The target was a serine kinase from Propionibacteriaceae, possibly a single domain of it: MIPELSDHELTQALGRTPGRRERQAAGEVIWFDDDRVLLADLAVPGAGAGAVFDGLLDAAARVGHLTMVLDEPPVRAIVVDGALPGSRQAVAADGRAVLTLVLPRGFPAGAEIAAARLLADRLQ

The starting binder was a nanobody of 116 residues: QLQLVESGGGLVQAGGSMRLSCAASGSISNYVMGWHRQAPGKQRELVAAILYGLSSYDDSVKGRFTISRDNTKNTVYLQMNSLKVEDTAVYYCARSDFVRAYDYYWGQGTQVTVSS

Backbone model:
């Protein structure tokens, strides 16, 4: 289940003001002008959140593009290259959820780190 | 195990349109689904990818191709408009881990041939 993130929180974390939002499938697409950000929970019924997050860690470590943002068990947060070309992906997880914000190009340096902290705060 | 079956390819004149379909034997909801293509003598390249409501496109197809998915049918589509001879290739459907390009499952491919 995805968290409710306010416009204020998104503006502070991402450095840009969100506009339109739209629920699509298991996520929420948030427009920042013409750019689109995805908010999603990657944990699904029957798939362990821990296994999903560990898989992300293993994959990111193999490519060498992994930033650990927070490691305060049970909550961990990372930044990785996103699965969509040109994107960056903030991920925060505990034993039950794997929250992600997928950011395209056009956000200030450090926005992906701040996004990871914002997601982690929702799990603590 | 997971099987991906492409359909909809064939011969089309330049300027024409074609829609490719990819039926998956399992869930696609939480995975990156994509279309890749391989032209003769070239490496396979990503054409379009979709993750939930986000899509990404190679620059050569932006504005002409649209990727979409129907999670209830476990099916991914590629609508190709304003086709060019350079779009001639075998098109492959793929499922991959949402973080990474390493763990692809591939279909057998469908030929798209664009004649001038």
């Amino acid at each position: 289940m995805i968290p409710e993130l306010s416009d204020h929180e998104l503006t502070q974390a991402l450095g840009r003001t969100p506009g339109r939002r739209e629920r699509q499938a298991a996520g929420e697409v948030i427009w920042f002008d013409d750019d689109r950000v995805l908010l999603a929970d990657l944990a699904v019924p029957g798939a362990g959140a821990g296994a999903v997050f560990d898989g992300l860690l293993d994959a990111a470590a193999r490519v060498g593009h992994l930033t650990m943002v927070l490691d305060e068990p049970p909550v961990r947060a990372i930044v990785v290259d996103g699965a969509l070309p040109g994107s960056r992906q903030a991920v925060a997880a505990d034993g039950r959820a794997v929250l992600t914000l997928v950011l395209p190009r056009g956000f200030p340096a450090g926005a992906e780190i701040a996004a990871a902290r914002l997601l982690a705060d929702r799990l603590q | 195990q997971l099987q991906l079956v492409e359909s909809g390819g064939g011969l089309v004149q330049a300027g024409g349109s074609m829609r490719l379909s990819c039926a998956a034997s399992g869930s696609i909801s939480n995975y990156v689904m994509g279309w890749h293509r391989q032209a003769p003598g070239k490496q396979r390249e990503l054409v379009a990818a979709i993750l939930y409501g986000l899509s990404s496109y190679d620059d050569s197809v932006k504005g002409r191709f649209t990727i979409s998915r129907d999670n209830t049918k476990n099916t991914v589509y590629l609508q190709m408009n304003s086709l060019k001879v350079e779009d001639t290739a075998v098109y492959y459907c793929a499922r991959s881990d949402f973080v990474r390009a390493y763990d692809y499952y591939w279909g057998q491919g469908t030929q798209v041939t664009v004649s001038s």

The site was largely hydrophobic, spanning target strands (Val29, Leu38), loops (Leu42, Ala83, Leu84, Pro85) and helical residues (Val52, Leu56, Val63). The binder's CDR2 loop lay against the strands and Leu84, while CDR3 reached the helical surface. Numbering runs sequentially along each chain, without an antibody scheme. Every structure and binding outcome here was computed rather than measured. Each trial mutated the best design so far, called the incumbent.

## Trial 1: S55T/F98I

With S55T/F98I, the direction of predicted binding was upward, and the variant became the incumbent. Binder Phe98 had contacted target Leu42, Val52, Leu56, Ala83 and Gln89, whereas the smaller Ile98 kept only Leu42. Binder residue 55 grazed target Leu84 in both designs. These contacts did not explain the gain.

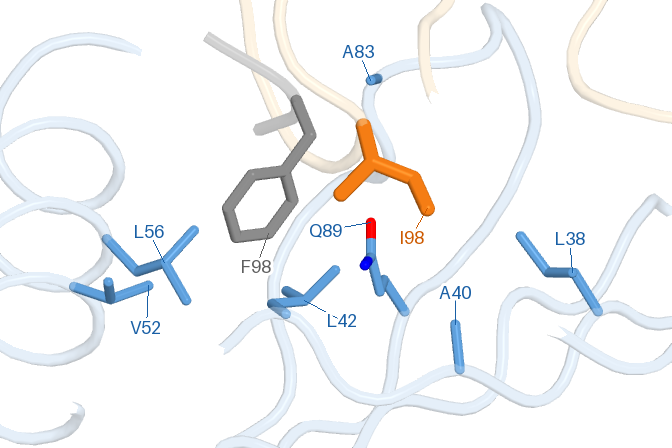
F98I near target Leu42, Val52 and Leu56, with the old side chain gray, the new one orange and target residues blue. Here and below, any dashes link polar atoms that lie close in one sampled model; the description keeps to bonds found in a majority of the models.

## Trial 2: L51F/V99E

Given L51F/V99E, predicted binding dropped sharply. Binder Leu51 had rested on target Leu38, and binder Val99 on target Leu56, but the variant could not be placed reliably. Extra bulk at 51, a charge facing hydrophobic surface at 99, or both may have been responsible.

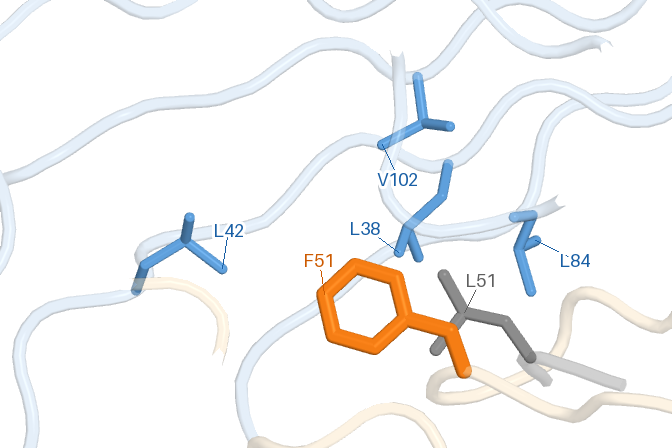
L51F beside target Leu38 and Leu84.

## Trial 3: I98V/Y102R

Our model estimated that I98V/Y102R left binding about the same, so the incumbent stayed. Binder Val98, still branched and nonpolar, kept target Leu42 and added Ala83. Binder Tyr102 had packed against target Ala59 and hydrogen-bonded to its backbone, while Arg102 leaned on target Val63 instead.

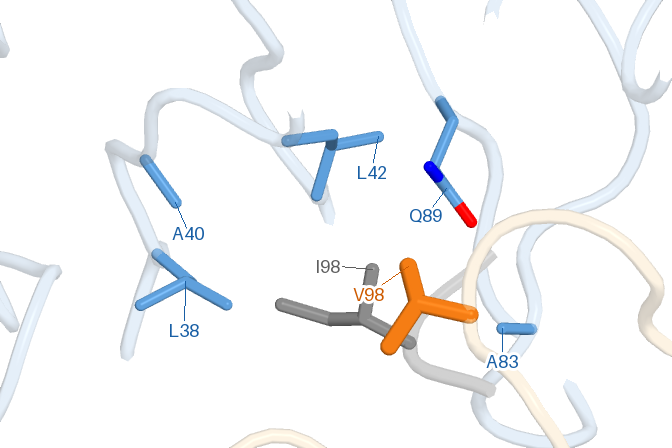
I98V beside target Leu42 and Ala83.

## Trial 4: L54Y/Y102F

Once L54Y/Y102F was made, the modelled interaction was severely undermined, leaving no dependable pose. Binder Leu54 had nestled among target Arg36, Leu38, Leu84 and Val102, where tyrosine may have been too large. Binder Phe102 also lacked the hydroxyl that had probably bonded to target Ala59.

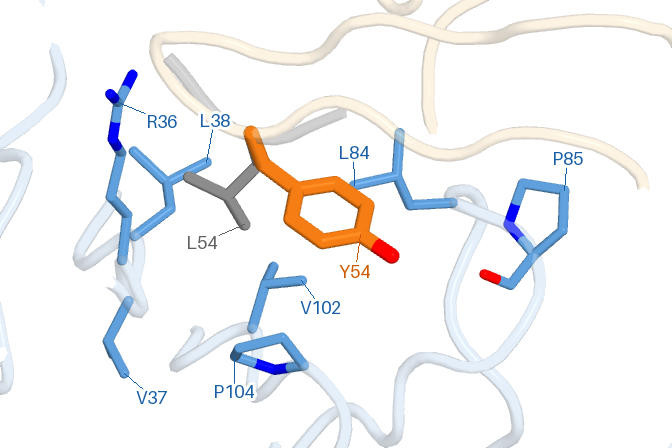
L54Y laid onto the earlier design's pose, near target Arg36, Leu38 and Leu84.

## Trial 5: N30D/A101P

Versus the incumbent, N30D/A101P was predicted to be the stronger binder, and it was carried forward. Binder Ala101 had made no lasting contact, but Pro101 packed against target Leu56 and Ala83. Binder residue 30 still only brushed target Ala25 and Ala26. Proline may have added hydrophobic contact while stiffening CDR3, although neither mutation was tested alone.

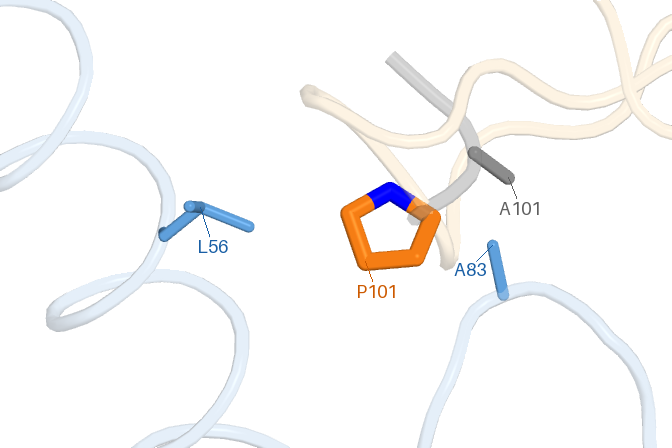
A101P beside target Leu56 and Ala83.

## Trial 6: Y52M/S56W

With Y52M/S56W included, the binder was expected to underperform the incumbent. Binder Tyr52 had covered target Gln24, Ala26 and Leu38, whereas methionine reached Leu38 and Ala40. Binder Ser56 had touched target Leu84 and hydrogen-bonded to the Pro85 backbone, while tryptophan only rested on Pro85. Both substitutions plausibly fitted less closely.

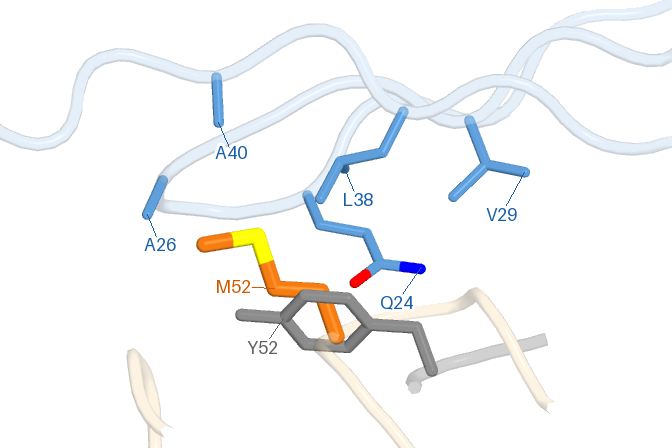
Y52M near target Gln24, Ala26, Leu38 and Ala40.

## Trial 7: L51D/V99M

For L51D/V99M, predicted binding pointed steeply downward, and no credible pose emerged. Binder Leu51 had contacted target Leu38, and binder Val99 had met target Leu42 and Val52. Burying aspartate against leucine would probably be costly, though the longer methionine may also have fitted poorly.

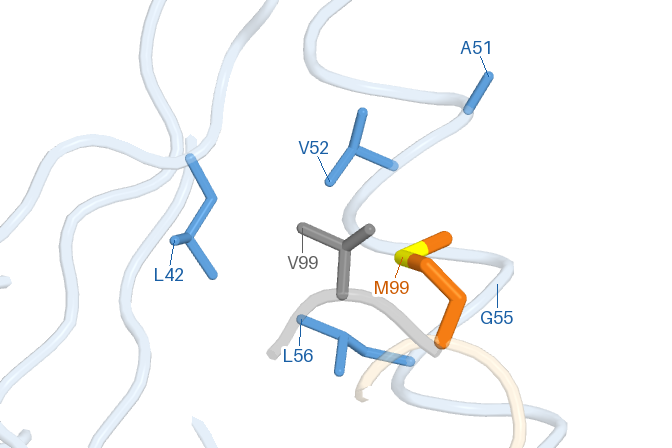
V99M laid onto the earlier design's pose, near target Leu42, Val52 and Leu56.

## Trial 8: S56D

Given S56D, computed binding fell. Binder Asp56 formed a salt bridge with target Arg105 but gave up serine's contacts with target Leu84 and Pro85. The new charge pair apparently did not repay the cost of placing a carboxylate beside this nonpolar loop.

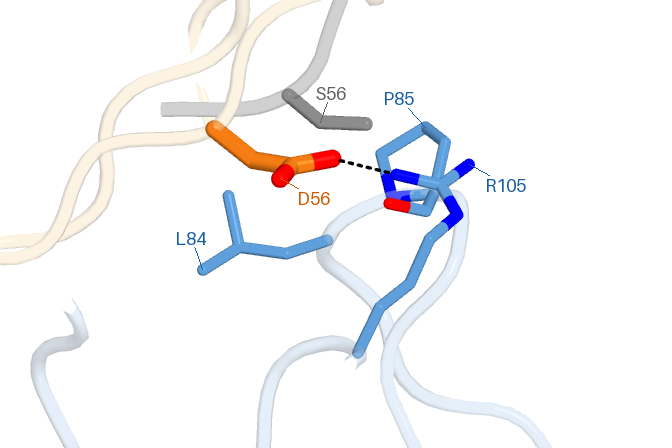
S56D near target Leu84, Pro85 and Arg105.

## Trial 9: L51T/Y52R

Our model estimated that L51T/Y52R greatly diminished binding. Binder Thr51 lost leucine's hold on target Leu38. Binder Arg52 kept target Ala26 and made a backbone hydrogen bond with Gln24, but it too let go of Leu38. Two more polar side chains probably left this hydrophobic patch poorly covered.

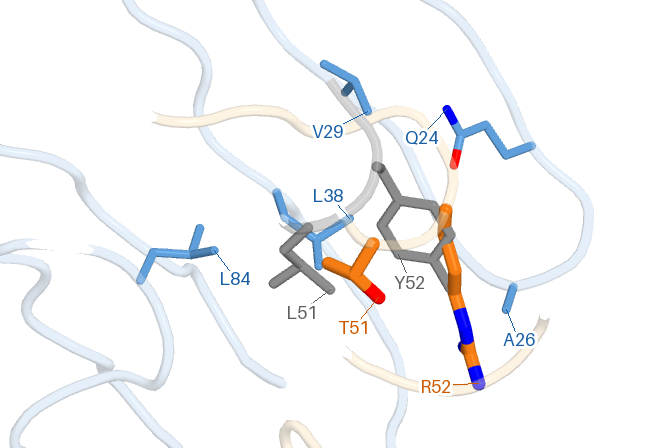
L51T/Y52R near target Gln24, Ala26 and Leu38.

## Trial 10: L51I

Once L51I was made, the predicted interaction was weakened. Binder Leu51 had packed against target Leu38, whereas Ile51 merely skimmed target Leu84. New contacts elsewhere, including a salt bridge from binder Asp59 to target Arg105, did not compensate. Since the two residues are isomers, side-chain shape seemed to matter here.

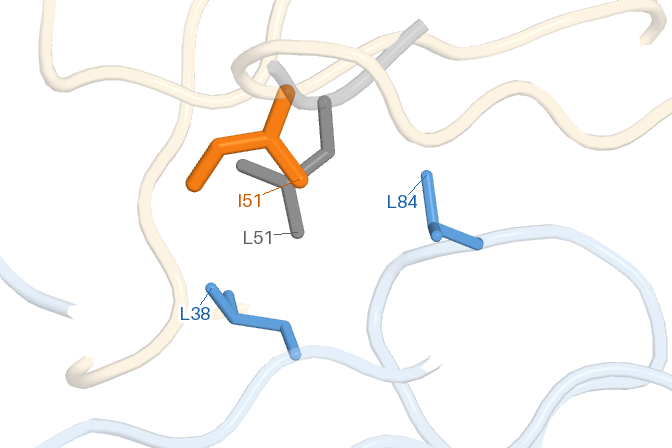
L51I beside target Leu38 and Leu84.

## Trial 11: I98F/V99G

Against the incumbent, I98F/V99G was modelled as much the weaker binder, with no trustworthy placement. Binder Ile98 had contacted target Leu42 and Ala83, and binder Val99 had met target Leu42 and Val52. The starting design had accommodated Phe98, so glycine's lost packing and added flexibility may have contributed.

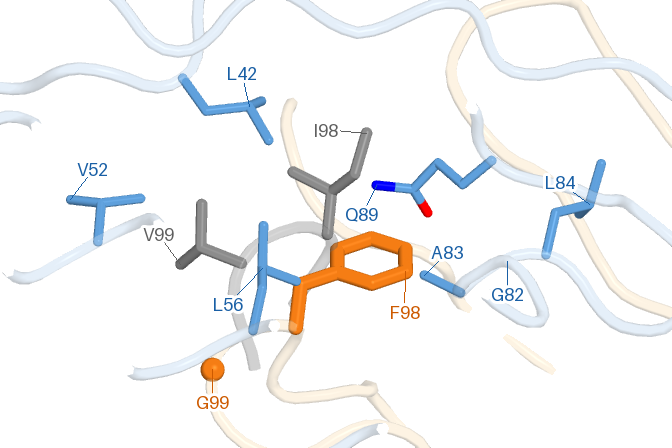
I98F/V99G laid onto the earlier design's pose, near target Leu42, Val52 and Ala83.

## Trial 12: S56G

With S56G included, the binder was expected to outbind the incumbent by a wide margin, and it took over. Binder Gly56 surrendered serine's hydrogen bond and only grazed target Leu84 and Pro85. Although some other contacts also lapsed, binder Ala49 gained target Leu84, and binder Tyr52 gained target Val29 and a hydrogen bond to the Ala26 backbone. Removing the side chain may have let CDR2 settle more favorably.

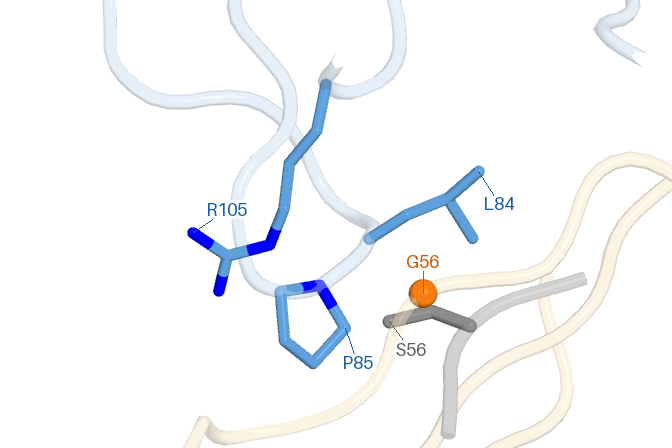
S56G near target Leu84, Pro85 and Arg105.

## Trial 13: D30N/L51I

Under D30N/L51I, predicted binding moved far downward. Binder Asn30 lost aspartate's faint contact with target Ala25. Binder Ile51 pressed on target Leu84, which leucine had only brushed, but binder Tyr52 slipped off target Val29. The result echoed L51I alone, though D30N may have shared the cost.

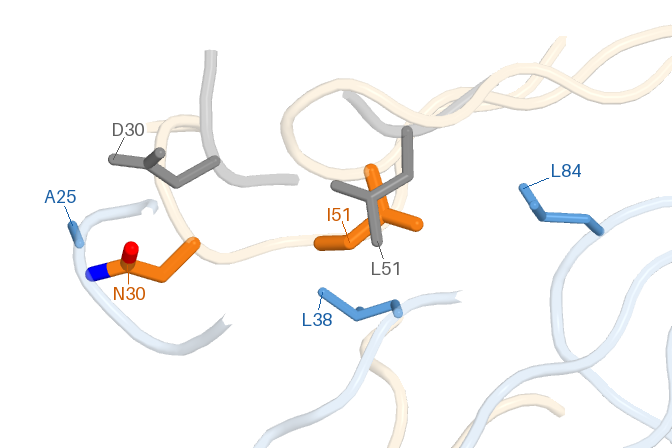
D30N/L51I near target Ala25, Leu38 and Leu84.

## Trial 14: Y52T/L54G

Given Y52T/L54G, modelled binding plunged and the pose became uncertain. Binder Tyr52 had spanned target Gln24, Ala26, Val29 and Leu38, while binder Leu54 had engaged target Val29, Arg36, Val37 and Leu84. Shrinking both presumably removed much of CDR2's packing surface.

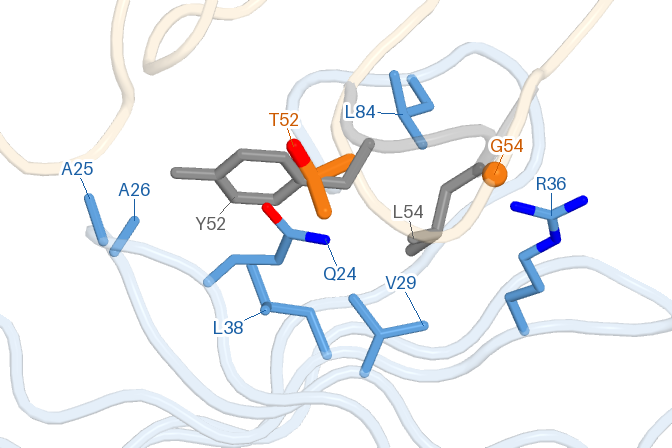
Y52T/L54G laid onto the earlier design's pose, near target Ala26, Val29, Arg36 and Leu38.

## Trial 15: D30N/Y102F

Our model estimated that D30N/Y102F reduced binding. Binder residue 30 still grazed target Ala25. Binder Tyr102 had lain along target Ala59, Ala60 and Val63 and hydrogen-bonded to the Asp81 backbone, but phenylalanine only skimmed target Asp81 and Gly82. The hydroxyl may have anchored the ring, although this pair did not isolate its effect.

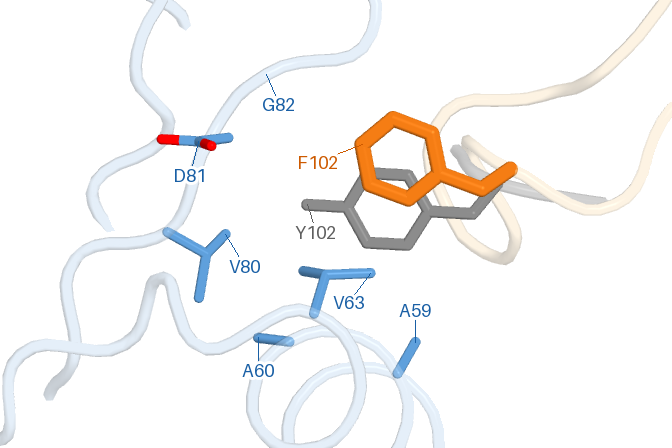
Y102F near target Ala59, Val63 and Asp81.

## Trial 16: I98S

Once I98S was made, the computed interaction was badly undermined. Binder Ile98 had packed against target Leu42 and made a backbone hydrogen bond with Gln89. Serine held neither, the binder shifted, and its Pro101 left target Ala83. A hydrophobic side chain at 98 appeared to keep CDR3 seated.

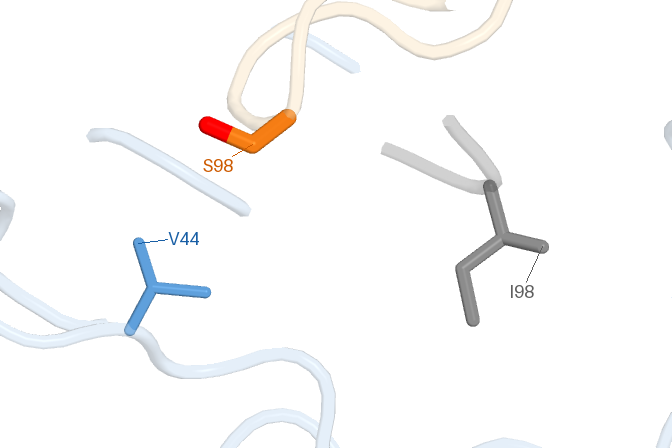
I98S near target Val44, with the old binder laid onto the new pose.

## Trial 17: G56F/P101T

Versus the incumbent, G56F/P101T was predicted to bind far more weakly. Binder Phe56 pressed on target Pro85, which glycine had only brushed, and binder Thr101 lost proline's contacts with target Leu56 and Ala83. The pose moved, and binder Tyr52 lost its hydrogen bond to target Ala26. Either crowding at 56 or a looser CDR3 could have been the cause.

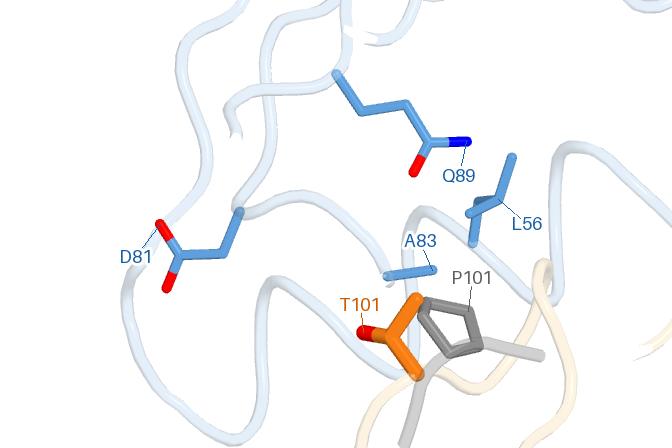
P101T near target Leu56 and Ala83.

## Trial 18: Y52L

With Y52L included, the binder was expected to fall far short of the incumbent. Binder Leu52 kept packing against target Ala26 and Leu38, but lost target Gln24, Val29 and the hydrogen bonds with Ala26 and Arg36. Hydrophobicity alone seemed unable to replace tyrosine's broad ring and hydroxyl.

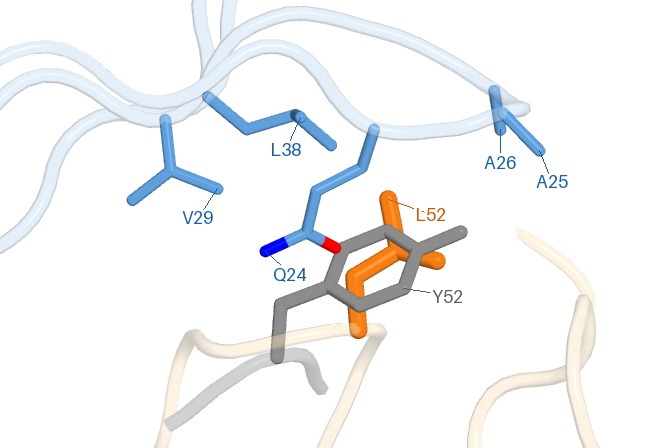
Y52L near target Gln24, Ala26, Val29 and Leu38.

## The resulting design

The best design came from trial 12, carried N30D/S55T/S56G/F98I/A101P, and was predicted to bind far better than the start: QLQLVESGGGLVQAGGSMRLSCAASGSISDYVMGWHRQAPGKQRELVAAILYGLTGYDDSVKGRFTISRDNTKNTVYLQMNSLKVEDTAVYYCARSDIVRPYDYYWGQGTQVTVSS

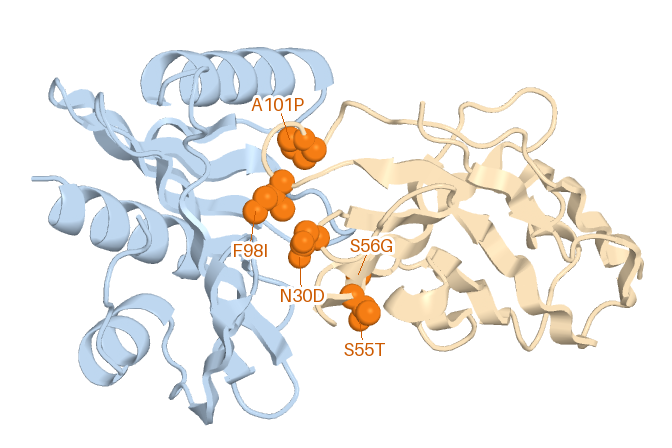
The whole final complex, with the target pale blue, the binder pale orange and side chains that differ from the start as orange spheres.

The predictions favored two hydrophobic contact areas, each with a hydrogen-bonding tyrosine. In CDR2, they favored binder Tyr52 across target Ala26, Val29 and Leu38, leucine at binder positions 51 and 54, and glycine at 56 beside target Leu84 and Pro85. In CDR3, they favored branched nonpolar residues at binder positions 98 and 99 against target Leu42, binder Pro101 against target Leu56 and Ala83, and binder Tyr102 along the helix, though arginine was tolerated there alongside I98V. Single mutations supported the preferences at binder positions 51, 52, 56 and 98, while the others rested on paired changes.

The predictions disfavored replacing binder Leu51, even with isoleucine, removing the ring at 52, putting bulk or negative charge at 56, and placing a small polar residue at 98. They appeared to reward the fit of a whole loop more than any single added contact, even a salt bridge.